The surface covered by this binder is a largely hydrophobic patch of helices and strands, with a group of histidines and a glycine-rich loop alongside it. It belongs to a DinB-like domain-containing protein from Bacillaceae. Every structure and outcome here was computed, with effects judged by comparing modelled interfaces, and nothing was measured.

Target sequence: MAEAIFEQLRFTRAYTLRALSSISKEVVDVIPAGFNNNIRWNAGHVLGAYEQLLYTNTGETGQLSKDFIDFFKGGTKPSDWQEEPPAYEEIITLLEQQVEQVISTYEGRLDEVIPKEMKLGSFEIKTVRDMISFNIFHEGLHTGLINGLKRSLGK

The 64-residue starting minibinder, which met the target through helices 1 and 3: SEPLDFLLFFVKFAGVEVDEEEEAELARIARRIARESGSRFELRIRLEEAANDFIARRRRRRRQ

A model of the two together, with the target as the first chain:
Amino acid sequence: MAEAIFEQLRFTRAYTLRALSSISKEVVDVIPAGFNNNIRWNAGHVLGAYEQLLYTNTGETGQLSKDFIDFFKGGTKPSDWQEEPPAYEEIITLLEQQVEQVISTYEGRLDEVIPKEMKLGSFEIKTVRDMISFNIFHEGLHTGLINGLKRSLGK
Amino acid sequence: SEPLDFLLFFVKFAGVEVDEEEEAELARIARRIARESGSRFELRIRLEEAANDFIARRRRRRRQ
């Protein structure tokens, strides 16, 4: 069997894509009361987080331009956008492609130590494996938020 | 503390250095969020949002 964490990454992304594929394009830019962002932002944030947290800390050049990432990185929100954001369909296409790019890049490198070590309670982030694990958790957190946004808008 | 460590994770990996006064402020924010949150999900989302707000404020100050 391939590395369990890569199978977990595939599983997690499939869930994210399923959550995103059931959404009307008319609602992806709505910011419901009680929320600070929208579905398009969360989809882009998941995509960009793998580049900002994983690729950047292992010396890799990602697939996203700086301008693309700047719409969705930490410290941004849709209400502050001054230009047209990347199309939702483009974000979905990139999300569909990203998992196998991550796996191809990091196969055989899971035990590589990253320069910024951190403990988050019982969870240590020391290696590529640990950072991928965190990205999987973080994606799940934002997929949960996407599902909350969907409920607020469609129920 | 775990709440502060979680918040600071995002600040650190965004490349924003935090001085002693800023860390004390973030610690107060993290403690408040921990007291107010009714679930681990809410806690973690709110901690990330607080980190993002801090990053945004720091980037505005540095531009001008």

Each step mutated the current lead, meaning the best binder up to then.

Step 1 was Glu2Leu, where the glutamate in helix 1 had rested against target Gly121. The predicted outcome was no real change, so it was set aside. Leucine met target Leu120 instead, apparently trading one peripheral contact for another.

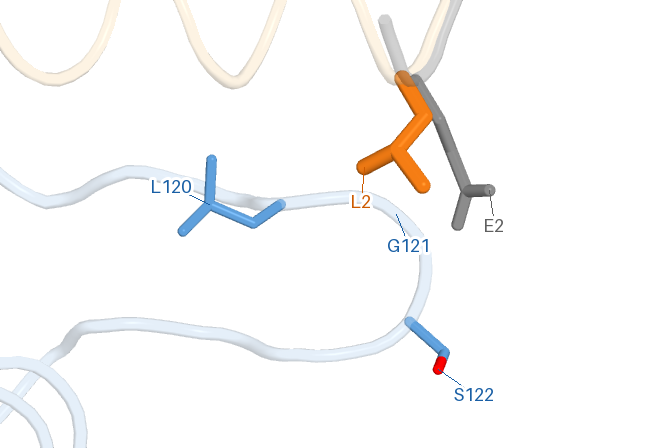
Glu2Leu near target Leu120 and Gly121, with the old side chain gray, the new one orange and target residues blue. Only one of the repeated predictions is pictured each time, with dashes for its possible hydrogen bonds; the text follows the consensus of the predictions, so the two can differ.

Step 2 paired Arg44Tyr with Asn52His in helix 3. The arginine had lain against target Phe137 and Leu141, and the asparagine against target Gly74 and Gly75, hydrogen bonding to the latter's backbone. The pair was expected to improve binding and became the current lead. Tyrosine kept the arginine's partners, while histidine retained only Gly74. An aromatic ring plausibly suited that greasy spot better than a charge, though neither mutation was tested alone.

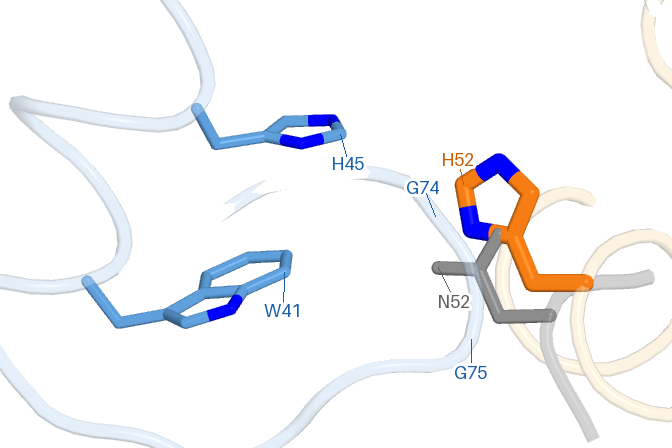
Asn52His beside target Trp41, His45, Gly74 and Gly75.

Step 3, Phe13Met, replaced a ring touching target Asn57, Ile114, Lys116, Met118 and Met131. Modelling placed it level with the current lead, which stayed. Methionine reached target Leu53, Asn57 and Met118, so a long, flexible hydrophobe seemed an adequate substitute.

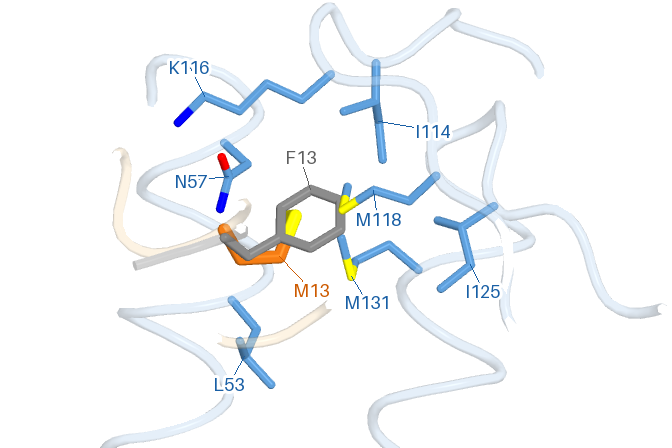
Phe13Met among target Leu53, Asn57, Met118 and their neighbors.

Step 4 combined Gly15Ile, Tyr44Glu, Glu48Phe and Glu49His. Gly15 and Glu49 had only grazed the target, Tyr44 had covered its Phe137 and Leu141, and Glu48 had hydrogen bonded to its His45, His138 and His142. The variant, modelled in complex, looked a far weaker binder and was dropped. It could not be placed reliably. Losing the histidine bonds and putting a charge on hydrophobic surface were both plausible causes.

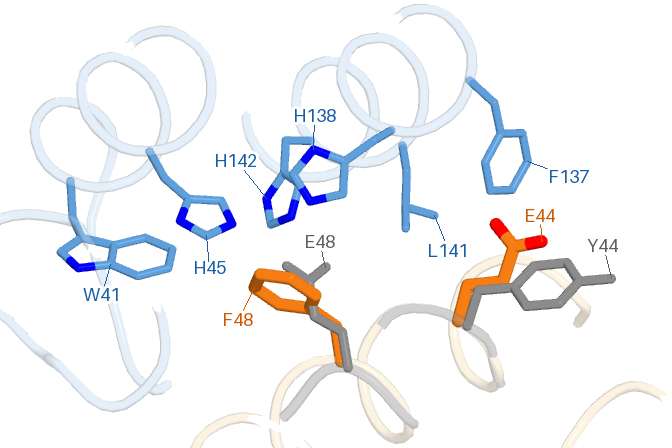
Glu48Phe and Tyr44Glu laid onto the earlier pose, near target His45, Phe137, His138, Leu141 and His142.

Step 5, Phe13Leu, returned to the ring lying between target Asn57, Met131 and their neighbors. In the prediction it appeared to compromise binding, and was not kept. Leucine touched only target Leu53 and Met118, probably lacking the reach of phenylalanine or methionine.

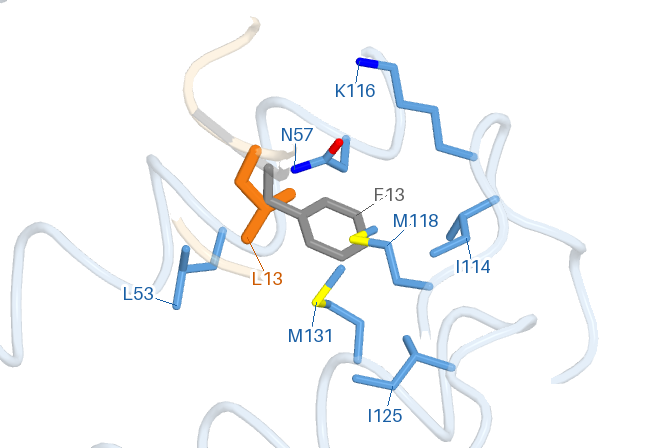
Phe13Leu with target Leu53, Asn57, Met118 and Met131.

Step 6 was His52Asp, where the histidine had contacted only target Gly74. This variant was predicted to bind better and took over as the current lead. Aspartate lay against both loop glycines and restored the hydrogen bond to the Gly75 backbone. A short hydrogen-bond acceptor likely suited that exposed backbone, although helix 1 contacts shifted too.

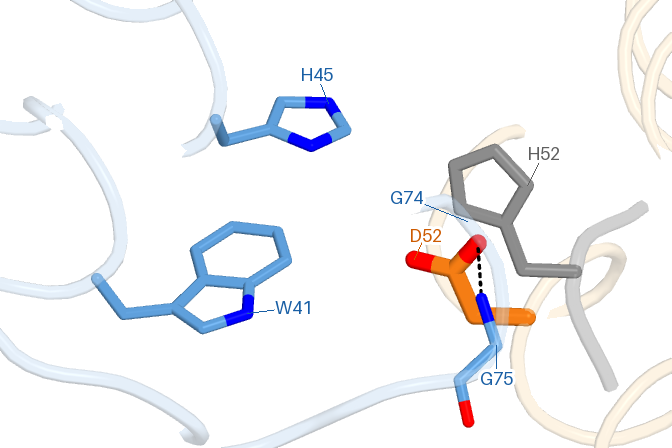
His52Asp beside target Gly74 and Gly75.

Step 7 joined Phe41Leu to Asp52Asn. The phenylalanine had spanned target Leu141, Gly144 and Leu145, and the aspartate had bonded to target Gly75. The computed outcome was a large loss, so both were discarded. Leucine reached only Leu141, asparagine made no hydrogen bond, and binder Ile55 left the glycine loop. Either mutation could have been responsible.

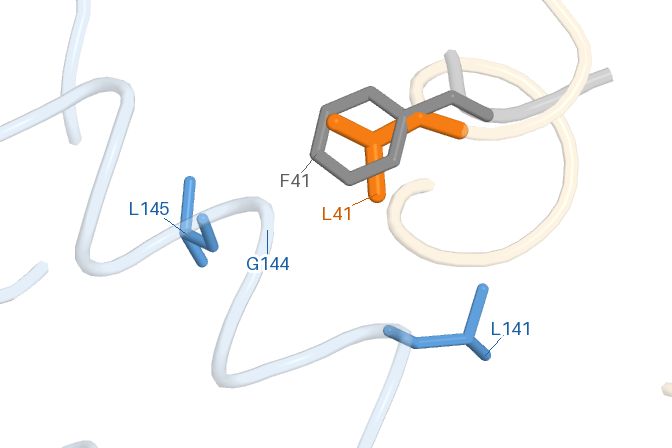
Phe41Leu facing target Leu141, Gly144 and Leu145.

Step 8 brought together Glu2Leu, Phe6Tyr, Lys12Leu and Val16Ile. On the target, Glu2 had touched Gly121, Phe6 had met Leu120, Phe134 and Phe137, and Lys12 had met Met118, while Val16 had no steady partner. The set was expected to strengthen binding, and all four were carried forward. Leu2 found target Leu120, Tyr6 kept both phenylalanines, Leu12 added target Lys116, and Ile16 still had no lasting contact. Extra hydrophobic cover of the strands may have helped, but Glu2Leu alone had been neutral earlier and the others were never isolated.

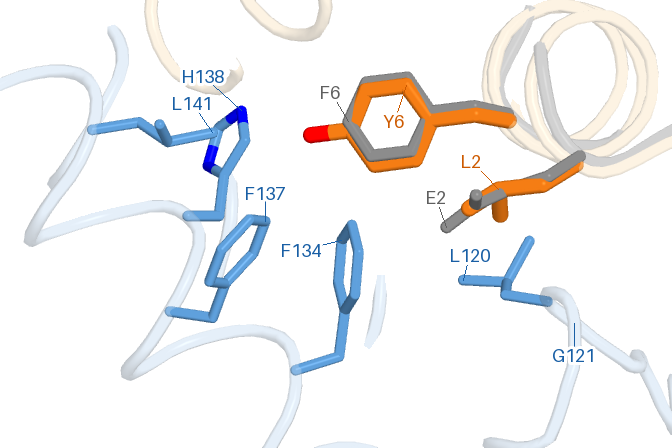
Phe6Tyr and Glu2Leu near target Leu120, Gly121, Phe134 and Phe137.

Step 9, Tyr44Asn, exchanged the ring lying across target Phe137 and Leu141. Modelling put it far below the current lead, and tyrosine stayed. Asparagine retained only Leu141, presumably being too short and polar to cover Phe137.

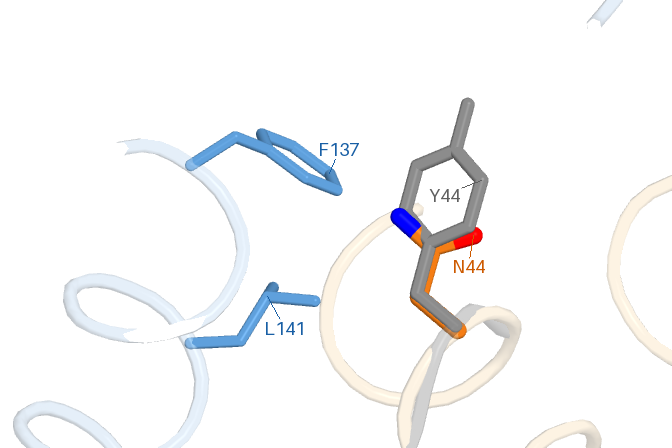
Tyr44Asn opposite target Phe137 and Leu141.

Step 10 combined Phe13Gly and Ile55Glu. The ring had sat among target Leu53, Asn57, Lys116, Met118 and Met131, and the isoleucine against the glycine loop. The modelled variant seemed a much weaker binder and was rejected. Glycine hardly brushed the target, and although glutamate formed a salt bridge with target Lys73, that apparently could not offset the packing lost at the two sites.

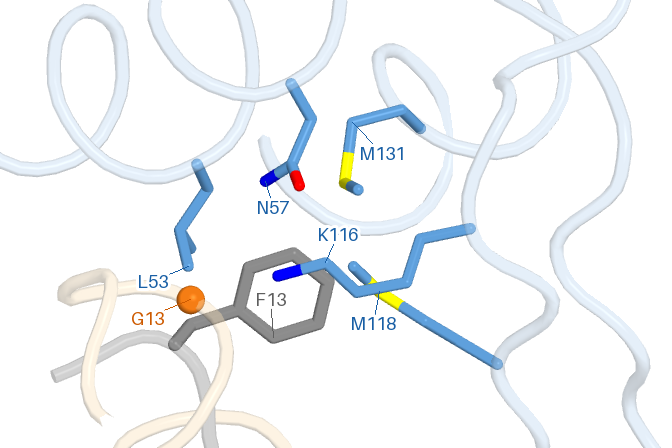
Phe13Gly among target Leu53, Asn57, Lys116, Met118 and Met131.

Step 11 made Phe10Leu and Leu12Tyr, whose old side chains had met target Phe134 and His138, and target Lys116 and Met118, respectively. The pair appeared to compromise predicted binding badly and was dropped. Tyr12 kept its partners, but Leu10 had no steady contact and binder Glu48 no longer packed against target His138. That pointed toward position 10 without proving it.

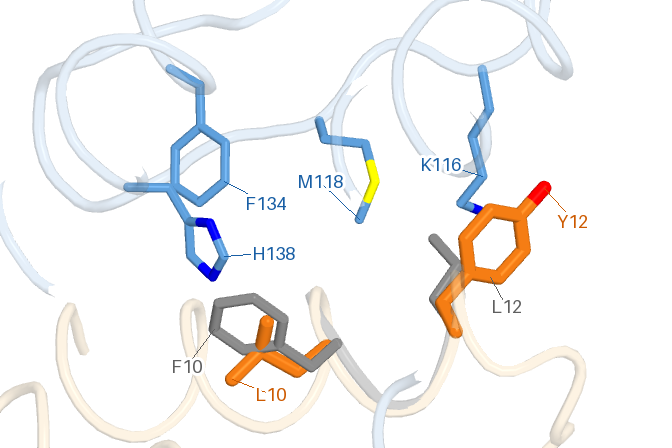
Leu12Tyr and Phe10Leu with target Lys116, Met118, Phe134 and His138.

Step 12 was Ile55Asn with Ala56His. The isoleucine had leaned on target Gly74 and Gly75, and the alanine had just skimmed Gly75. This variant was predicted to bind far worse, so the current lead stood. Neither new residue held a contact, and binder Arg59 lost target Lys73 and its bond to Gly74, suggesting that this end of helix 3 had loosened.

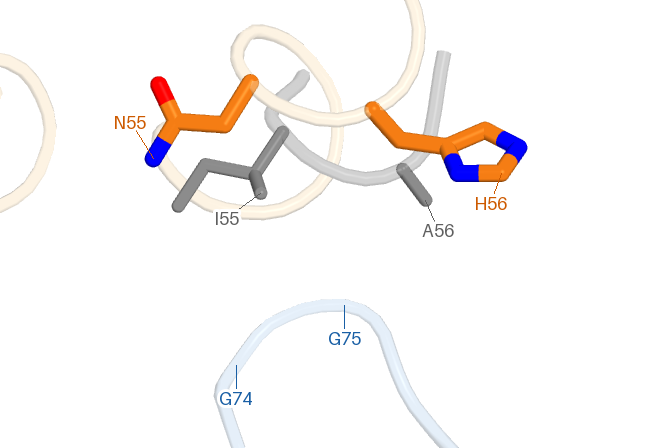
Ile55Asn and Ala56His beside target Gly74 and Gly75.

Step 13 grouped Phe9Leu, Phe13Leu, Phe41Met and Ala56Phe. Phe9 had nestled among target Leu53, Met118, Leu120, Ile125, Met131 and Phe134, with Phe13 alongside. Phe41 had spanned target Leu141, Gly144 and Leu145, and Ala56 had grazed target Gly75. The predicted outcome was a steep loss, and none was kept. Met41 and Phe56 preserved the old contacts, but both leucines lost target Met131, among other partners, probably underfilling the pocket. The binder's hold on the glycine loop also slipped.

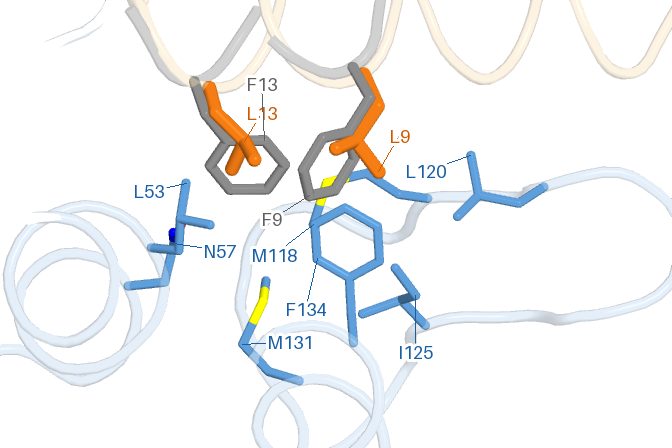
Phe9Leu and Phe13Leu among target Leu53, Met118, Met131 and Phe134.

Step 14 comprised Asp5Val, Tyr6Met, Phe10Leu and Asp52Phe. On the target, Asp5 had touched Leu120, the two rings had covered Phe134, Phe137 and His138, and Asp52 had bonded to Gly75. These were expected to weaken binding greatly and were abandoned. No trustworthy arrangement emerged, perhaps because aromatic packing and a backbone hydrogen bond were removed together.

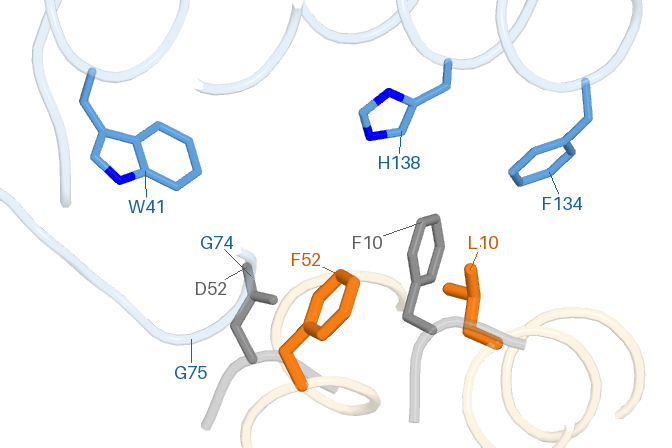
Asp52Phe and Phe10Leu near target Gly74, Gly75, Phe134 and His138.

Step 15, Ser37Ala, altered a loop residue with no steady target contact. Modelling placed it alongside the current lead, so serine remained. Alanine made no contact either, which probably explained the indifference.

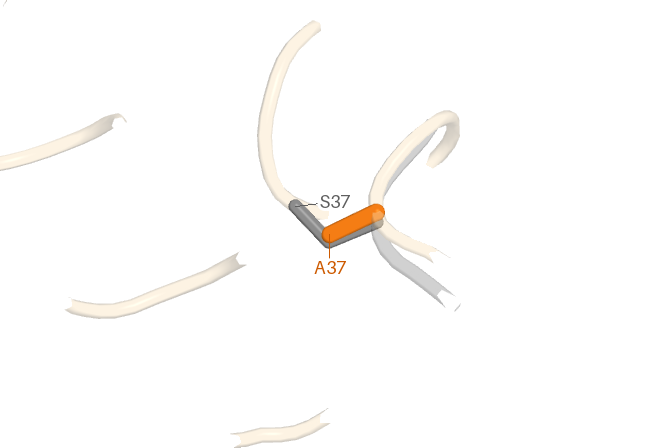
Ser37Ala, with no target residue close enough to draw.

Step 16, Glu48Ser, replaced the carboxylate bonded to target His45, His138 and His142. The modelled variant looked a far poorer binder and was discarded. Its position on the target was uncertain. Serine was presumably too short to bridge the histidines, and this lone mutation marked Glu48 as a likely anchor.

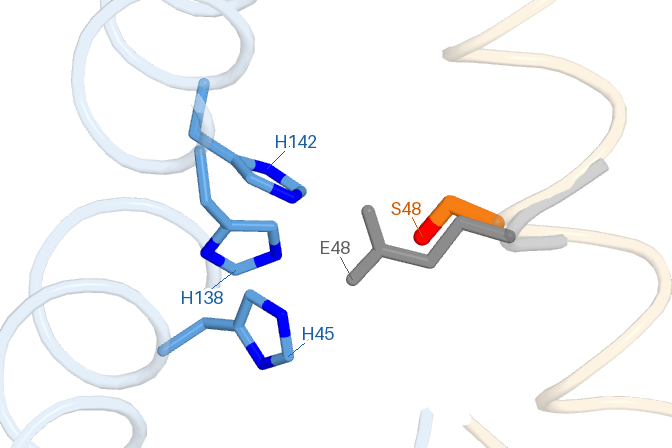
Glu48Ser laid onto the earlier pose, by target His45, His138 and His142.

Step 17 was Arg58Glu, at a helix 3 position without a regular target partner. It appeared neutral in the prediction and was not adopted. Glutamate also stayed clear of the target, so the reversed charge likely had little to act on.

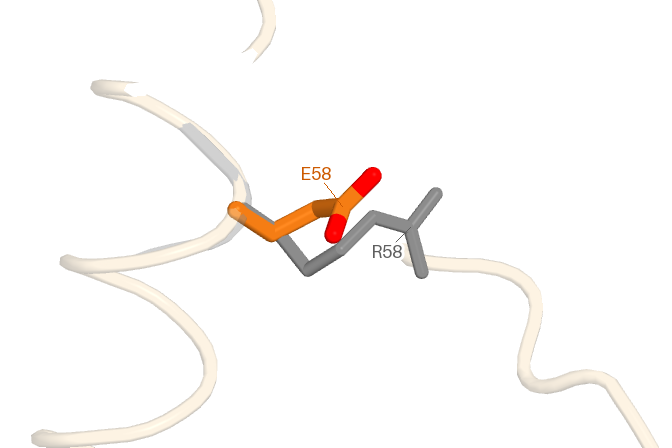
Arg58Glu, with no target residue within drawing range.

Step 18 combined Leu2Tyr, Glu48Ala, Ala56Glu and Arg59Glu. On the target, Leu2 had touched Leu120, Glu48 the histidines and Ala56 the edge of Gly75, while Arg59 had bonded to Gly74 beside the like-charged Lys73. This variant was predicted to bind much worse and was dropped. No dependable complex emerged. Losing Glu48 could have sufficed, so any benefit from easing the charge repulsion stayed unknown.

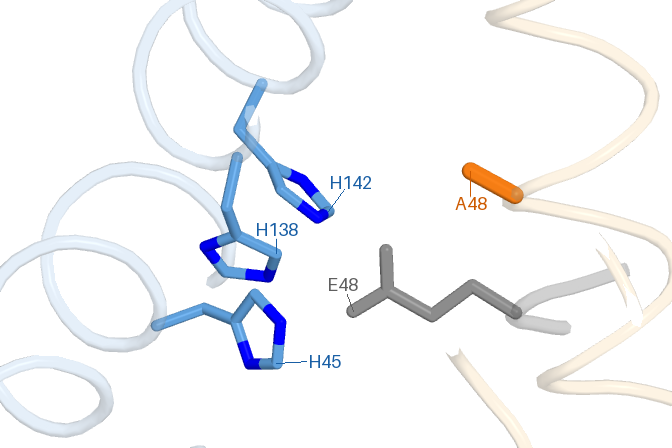
Glu48Ala with target His45, His138 and His142.

Step 19, Tyr44Val, changed the ring covering target Phe137 and Leu141. The computed outcome was a large loss, and tyrosine was retained. Like asparagine, valine touched only Leu141. The original arginine had also reached Phe137, so length seemed to matter more than hydrophobicity alone.

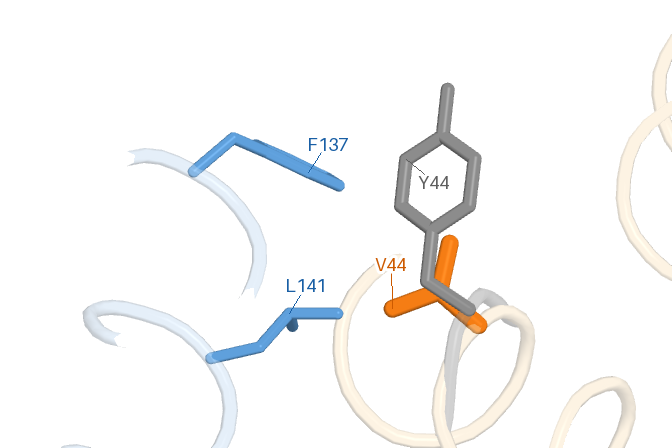
Tyr44Val opposite target Phe137 and Leu141.

The best design overall came from step 8 and carried Glu2Leu, Phe6Tyr, Lys12Leu, Val16Ile, Arg44Tyr and Asn52Asp relative to the start. It had a confidently modelled interface and was predicted to bind far better than the starting binder.

Final sequence: SLPLDYLLFFVLFAGIEVDEEEEAELARIARRIARESGSRFELYIRLEEAADDFIARRRRRRRQ

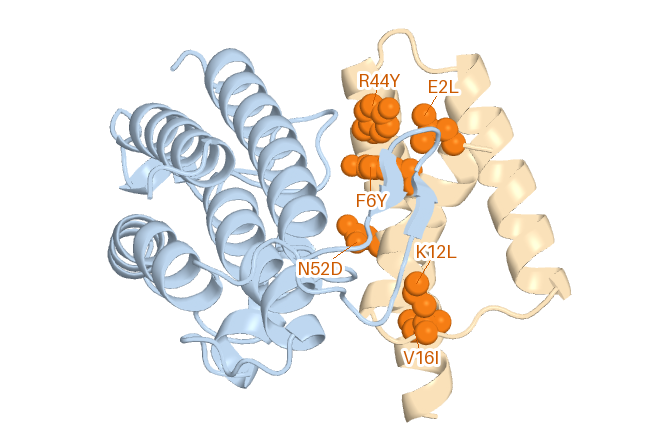
The whole final complex, with the target pale blue, the binder pale orange and side chains differing from the start as orange spheres.

For this target, the predictions favored glutamate at binder position 48 to engage the histidines, and a long side chain, ideally tyrosine among those tried, at 44 to reach target Phe137. Position 13 needed phenylalanine or methionine, and aspartate at 52 suited the glycine loop's backbone. Evidence from combined mutations, which was less certain, favored aromatics at binder positions 6, 9, 10 and 41, leucine at 12 and isoleucine at 55. The things to avoid were shortening the large side chains on the hydrophobic patch, removing the carboxylate at 48 and trading packing on the glycine loop for polar groups at 55. Mutations at binder positions 37 and 58, away from the interface, offered no predicted gain.